# A helical minibinder against a cyanobacterial DUF4332 protein

A helical histidine stood out at the modelled binding site of this DUF4332 domain-containing protein from Cyanobacteriota, its ring offering both a packing surface and hydrogen bonds. The site also held several leucines and loops bearing charged side chains. All structures here were computed, and each effect described rests on a model's assessment of the predicted interface, with nothing measured.

Target sequence: MKQSNWLIEELPGLSQDEINNLKNNGFTTTLALVKQGKTPQEKLILAQKLQVHVQYVNKWVALADLARIPSVGTEYSGLLLHAGIASVVQLSTTPPHRLHKQILRLQVATLQRRDLCPAVEQVNEWVEQAKKLSVRS

Starting binder, 66 residues: SAEERDRRGRERHLRAVRRLMREADGKTVEETKAALLEVLKSGRGLSRKKQRILQHYVFDVLAELQ

The binder met the target mainly through its third helix, with support from the second. Each trial made one change to the reference, meaning the best design up to that point, and was judged against it.

## The third helix, facing target His82 and Glu75

The first trial was Phe59Leu, in the binder's third helix, where the phenylalanine ring lay against target His82, Leu106, Thr110 and Leu111. Computed binding went up, and the change was carried forward. Leucine kept only the His82 and Leu111 contacts, while binder His56 gained one with target Leu63. A smaller hydrophobic side chain may have let the helix settle more comfortably, despite touching less itself.

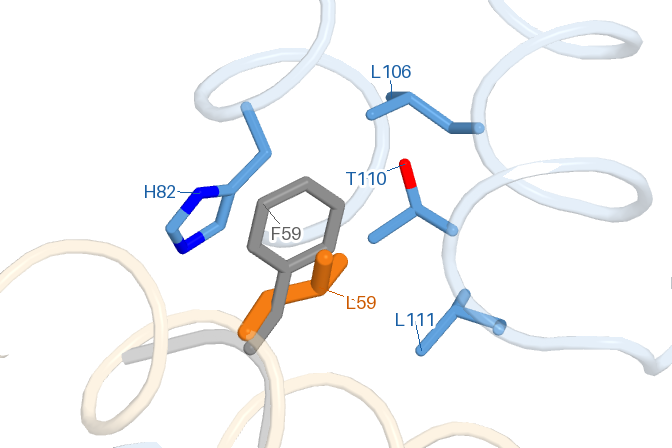
Phe59Leu, with the old side chain in gray, the new one in orange, and target His82, Leu106, Thr110 and Leu111 in blue. These views use one predicted model apiece and draw its polar contacts as dashes; the discussion ignores those that don't recur across predictions.

Leu59Asn then replaced that leucine, resting on target His82 and Leu111, with an amide of similar size. This was predicted to be very harmful, and leucine stayed. The binder could no longer be placed reliably on the target. Burying an amide without good hydrogen-bond partners is costly, which probably made it a poor match for this largely nonpolar patch.

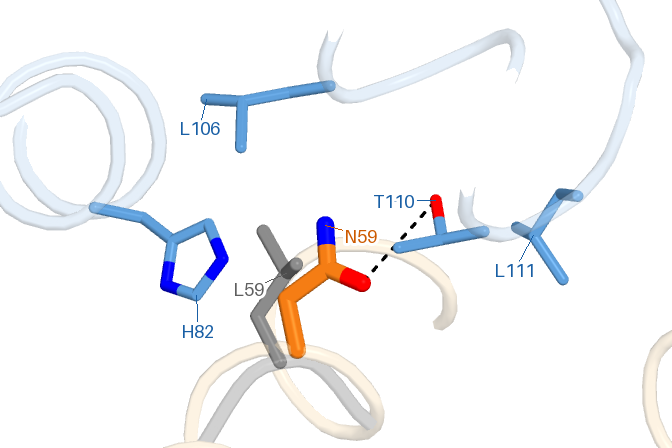
Leu59Asn beside target His82, Leu106, Thr110 and Leu111.

Two turns earlier in the helix, Arg52Asn shortened a side chain that lay against target Glu75 and Tyr76, forming a salt bridge to the first and a hydrogen bond to the second. The change was predicted to be helpful and entered the reference. Asparagine touched and hydrogen-bonded to both residues, and binder Gln55 regained a contact with target Leu116. A short amide may have satisfied the same partners while giving up less flexibility than arginine.

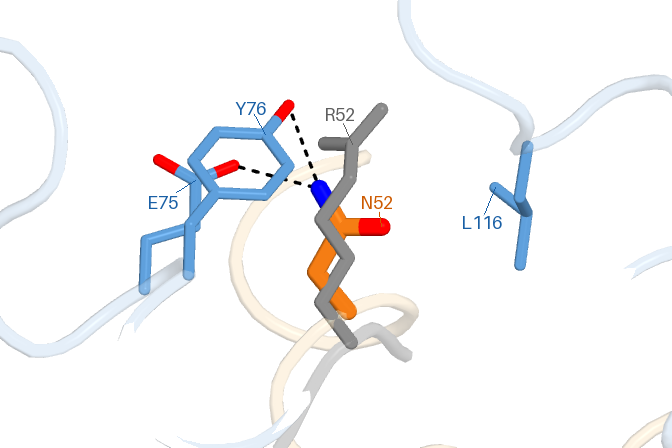
Arg52Asn with target Glu75, Tyr76 and Leu116.

## The first helix and the contact with target Arg113

In the new reference, Glu3 of the binder's first helix sat near target Glu10, another negative charge. Glu3Asn neutralized the binder's side of that pair. Computed binding hardly moved, and the change was not kept. Asparagine had no consistent target contact, and any repulsion it relieved was presumably weak.

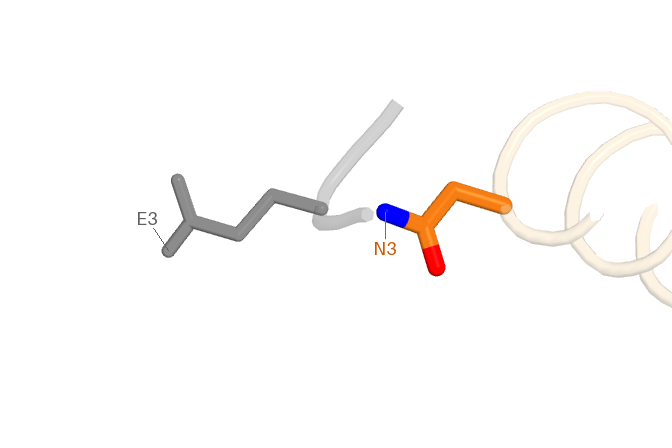
Glu3Asn, with the old binder laid onto the new pose and no target residue near enough to draw.

Gln51Leu altered a third-helix residue that hydrogen-bonded to target Arg113 and leaned on target Leu116. Computed binding fell sharply, so glutamine remained. Leucine still reached Leu116, but the hydrogen bond was gone, and binder Arg44 no longer rested against Arg113. The glutamine may have held the target's arginine in a position that suited the surrounding interface.

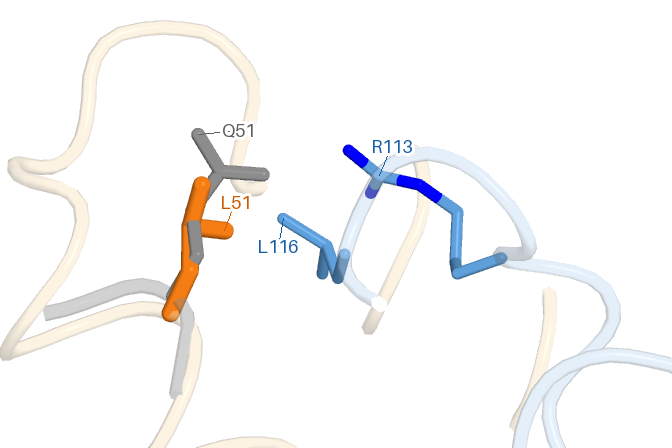
Gln51Leu next to target Arg113 and Leu116.

Gly26Arg added a long, charged side chain in the first helix, where glycine had no regular contact with the target. It was predicted to be harmless but brought no gain, and was left out. Arginine found no lasting partner either, consistent with a position outside the interface.

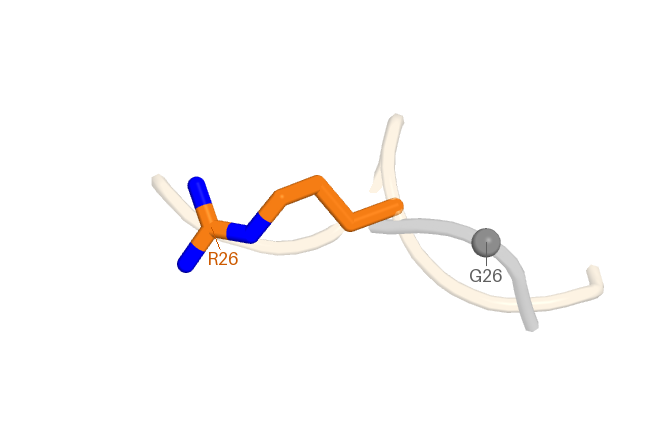
Gly26Arg, with no target residue within drawing distance.

Arg18Glu reversed the charge of a first-helix residue that only grazed target Ser15. Computed binding stayed about level, and the reference kept arginine. Glutamate made no persistent contact, suggesting that the brush with Ser15 had contributed little.

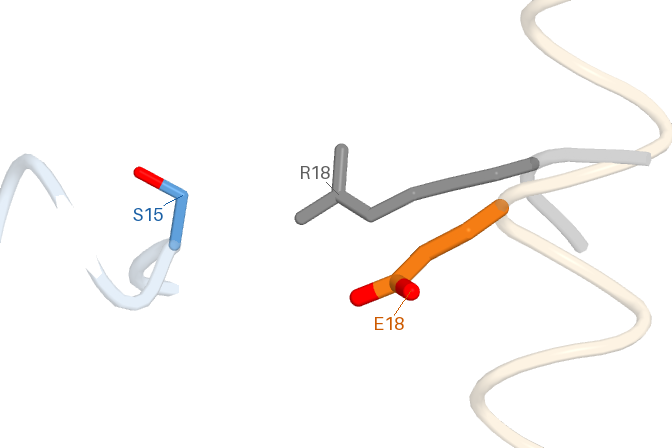
Arg18Glu near target Ser15.

## Around the middle and end of the third helix

Gln55Met exchanged an amide for a thioether at a residue that hydrogen-bonded to target Gln107 and nestled against target Leu111 and Leu116. The prediction was strongly harmful, and the change was dropped. Methionine touched target Leu79 and Leu111 but lost both Gln107 and Leu116. Even among leucines, a new hydrophobic contact apparently could not replace a well-placed polar one.

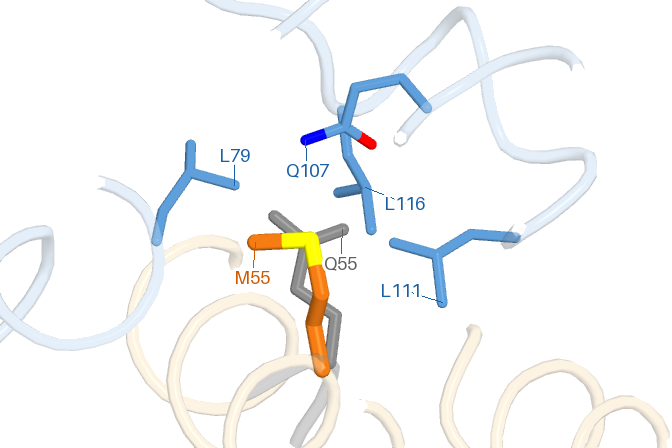
Gln55Met among target Leu79, Gln107, Leu111 and Leu116.

Leu59His put a polar ring where leucine met target His82 and Leu111. Computed binding dropped steeply, leaving the reference unchanged. As with asparagine, the model gave no dependable arrangement of the complex. Since the larger phenylalanine had been accommodated, polarity was a likelier cause than size.

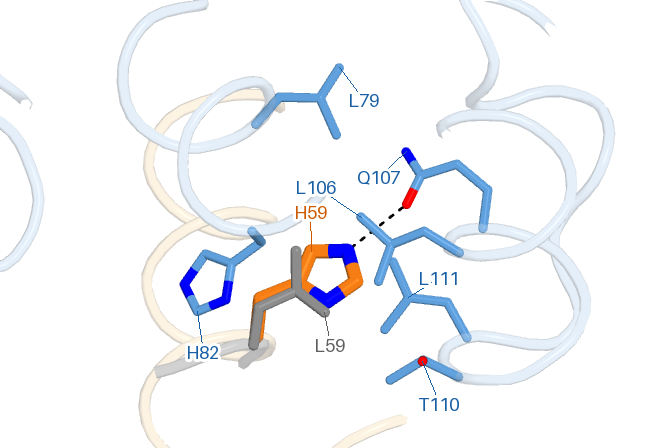
Leu59His with target Leu79, His82, Leu106, Gln107, Thr110 and Leu111.

Ile53Trp enlarged a side chain that rested on Pro12, in a target loop. It was predicted to be harmful, and isoleucine was retained. Tryptophan touched the same proline and gained no other partner, so its bulk may simply have been awkward beside the loop.

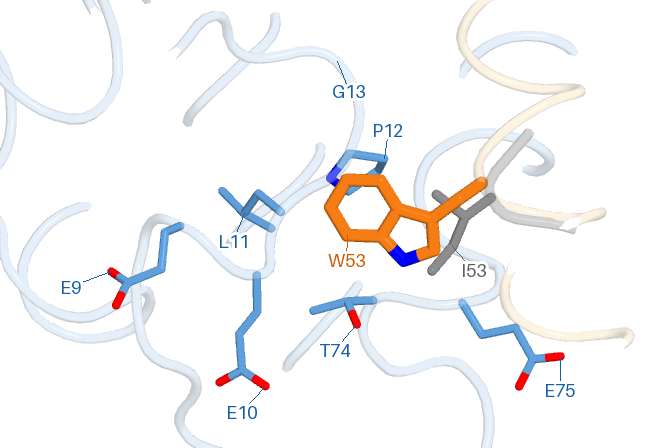
Ile53Trp alongside target Glu9 through Gly13, Thr74 and Glu75.

Val61Ala trimmed a third-helix residue that had no stable contact with the target. Computed binding rose, and this variant became the reference. Alanine had no such contact either, so the contacts did not explain the gain. One possibility is a steadier binding helix, because alanine favors helical structure more than the beta-branched valine does.

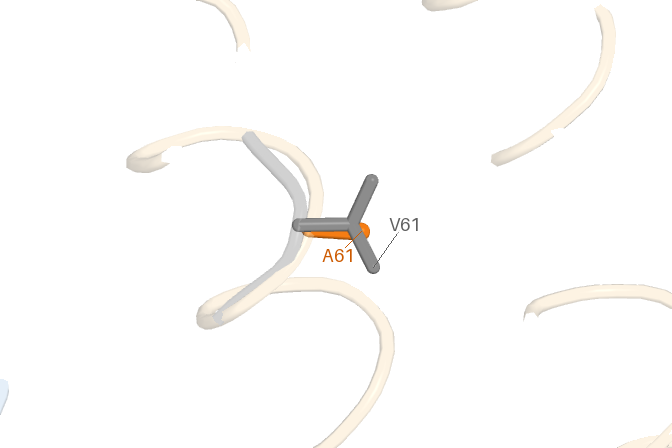
Val61Ala, with no target residue close enough to show.

At the neighboring position, Leu62His replaced a leucine that lightly brushed target Thr110. A large fall in computed binding followed, and leucine was kept. Histidine sat more fully against Thr110, and binder Val58 picked up target Leu111, so lost contacts could not account for the result. Perhaps leucine supported the binder's own hydrophobic packing.

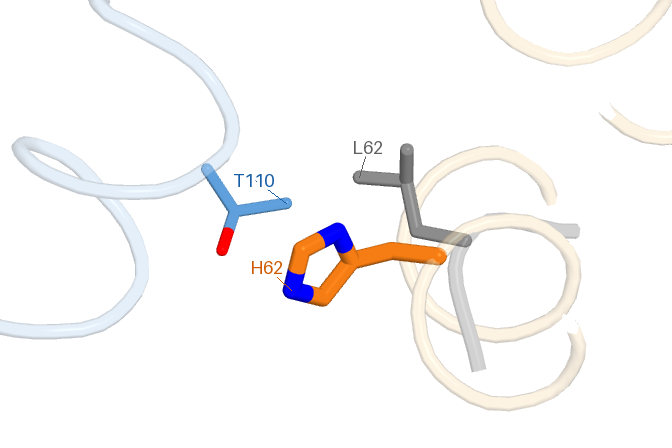
Leu62His beside target Thr110.

## The start of the third helix, between target Glu75 and Leu116

Asn52Asp turned the amide that hydrogen-bonded to target Glu75 and Tyr76 into a carboxylate of nearly the same shape. This was predicted to be very harmful and was set aside. Aspartate still touched both residues and bonded to Tyr76, but now faced Glu75 with a like charge. Binder Arg48 and Tyr57 also lost hydrogen bonds to the target's backbone at Asp115 and Gly13, though Arg48 found one at Leu116. Repulsion was the likely cause, since both arginine and asparagine had been able to pair with Glu75.

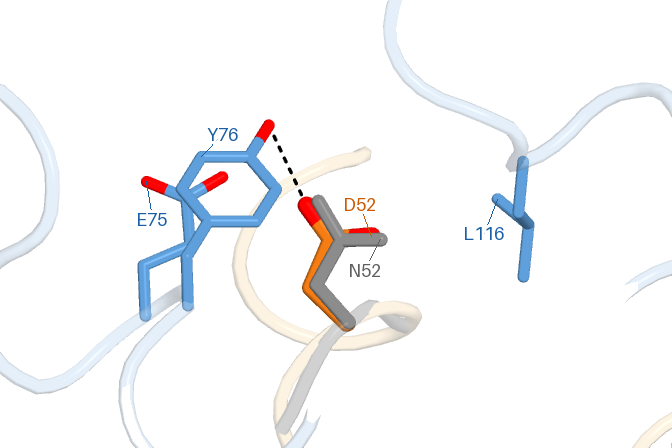
Asn52Asp with target Glu75, Tyr76 and Leu116.

Gln51Leu was tried again, now in the reference carrying Ala61, where glutamine still bonded to target Arg113 and touched target Leu116. Once more computed binding went far down, and glutamine stayed. Leucine retained only Leu116, while binder Arg44, Arg48 and Gln55 lost contacts with target Arg113, Asp115 and Leu116, respectively. The repeat supported the idea that this hydrogen bond organized its neighbors.

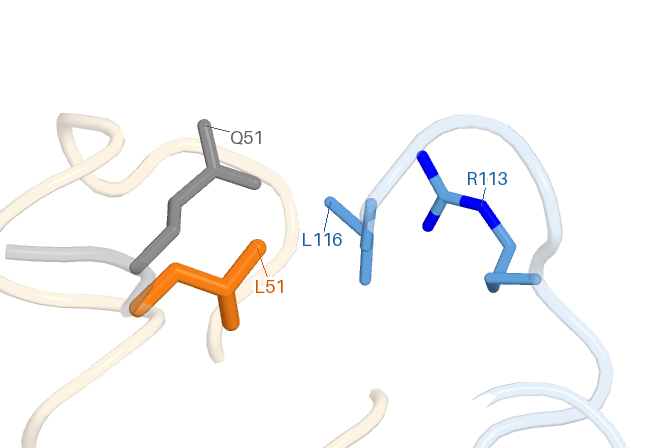
Gln51Leu shown with target Arg113 and Leu116.

Arg48Met removed the charge from a residue that hydrogen-bonded to the backbone of target Asp115 and lay along target Leu116. The change was predicted to be harmless, though without benefit, and was not adopted. Methionine preserved the Leu116 contact but not the hydrogen bond, and binder Tyr57 lost its bond to target Gly13. Packing by a long side chain seemed to be enough here.

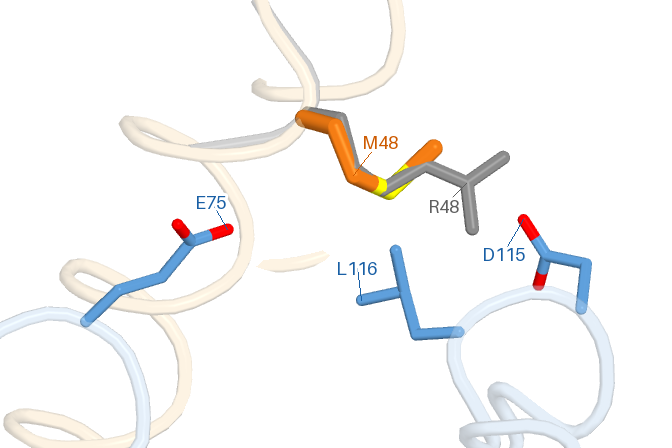
Arg48Met near target Glu75, Asp115 and Leu116.

## The contact with target Lys59, and the first helix

Asp60Ser changed a third-helix residue that formed a salt bridge with target Lys59 and a hydrogen bond with target His82. Computed binding went down, so aspartate remained. Serine kept the bond to His82 but lacked the salt bridge, and binder Ile53 slipped off target Pro12. The missing charge pair was the probable cost.

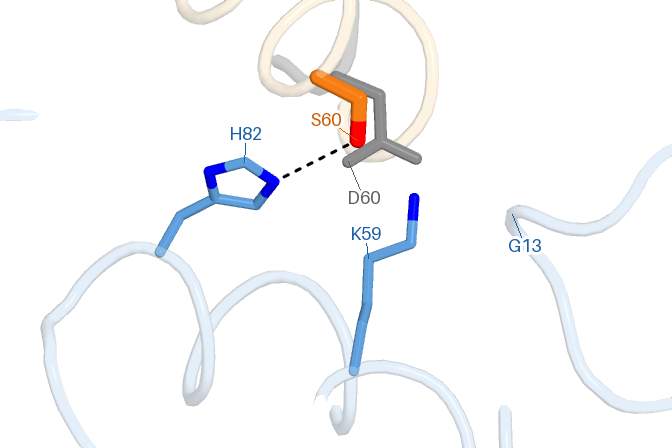
Asp60Ser with target Gly13, Lys59 and His82.

Asp60Leu substituted a hydrophobic side chain for the same partner of target Lys59 and His82. It was predicted to be highly harmful and was discarded. Leucine lay against target Gly13 and His82 but made neither polar interaction, and binder Ile53 again lost target Pro12. The larger penalty than with serine suggested that the salt bridge and the hydrogen bond each contributed.

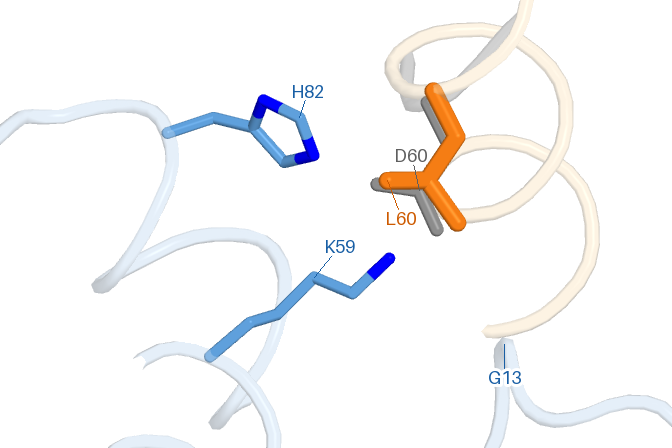
Asp60Leu beside target Gly13, Lys59 and His82.

Arg10Phe placed an aromatic ring in the first helix, where arginine had no sustained contact with the target. Computed binding increased, and the change was kept. Phenylalanine did not engage the target either, leaving the gain unexplained by contacts. Better packing within the binder was possible, but only a guess.

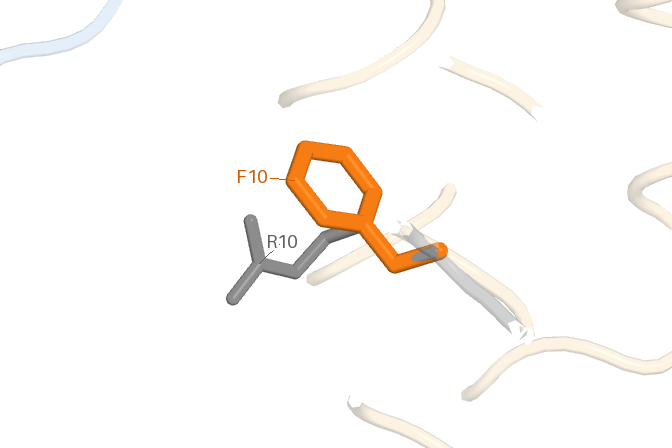
Arg10Phe, with no target residue near enough to appear.

## The interface as a whole

The best design carried Arg10Phe/Arg52Asn/Phe59Leu/Val61Ala. Its computed binding was far above that of the start, and its interface was predicted with confidence.

Its sequence: SAEERDRRGFERHLRAVRRLMREADGKTVEETKAALLEVLKSGRGLSRKKQNILQHYVLDALAELQ

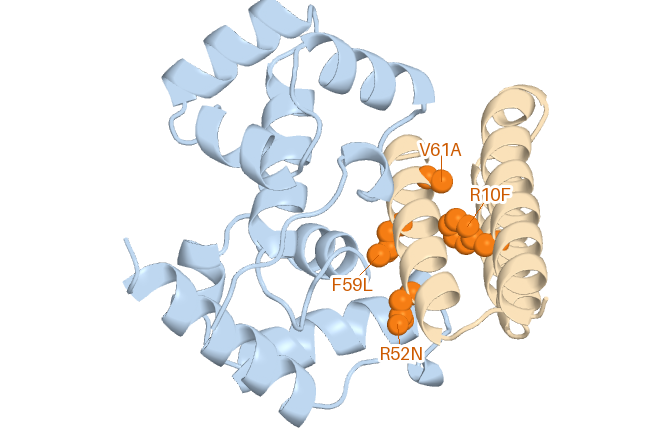
The whole final complex, with the target in pale blue, the binder in pale orange and the side chains that differ from the start as orange spheres.

The predictions favored a third helix that matched the target's mix of nonpolar and polar groups. At binder position 59, leucine suited target His82 and Leu111 better than phenylalanine, and far better than asparagine or histidine. The preferred polar pairs, binder first, were Gln51 with Arg113, Asn52 with Glu75 and Tyr76, Gln55 with Gln107, and Asp60 with Lys59 and His82. Binder Leu37, Leu40 and His56 also lay against the target, but were never varied.

Around that center, the predictions preferred isoleucine to tryptophan at binder position 53 and leucine to histidine at 62, and accepted arginine or methionine at 48. Away from the target they favored binder Ala61 and Phe10, and were indifferent to the changes at 3, 18 and 26. Above all, they argued against polar side chains at 59 or 62, a negative charge facing target Glu75, and trading the hydrogen bonds at 51, 55 or 60 for hydrophobic contact.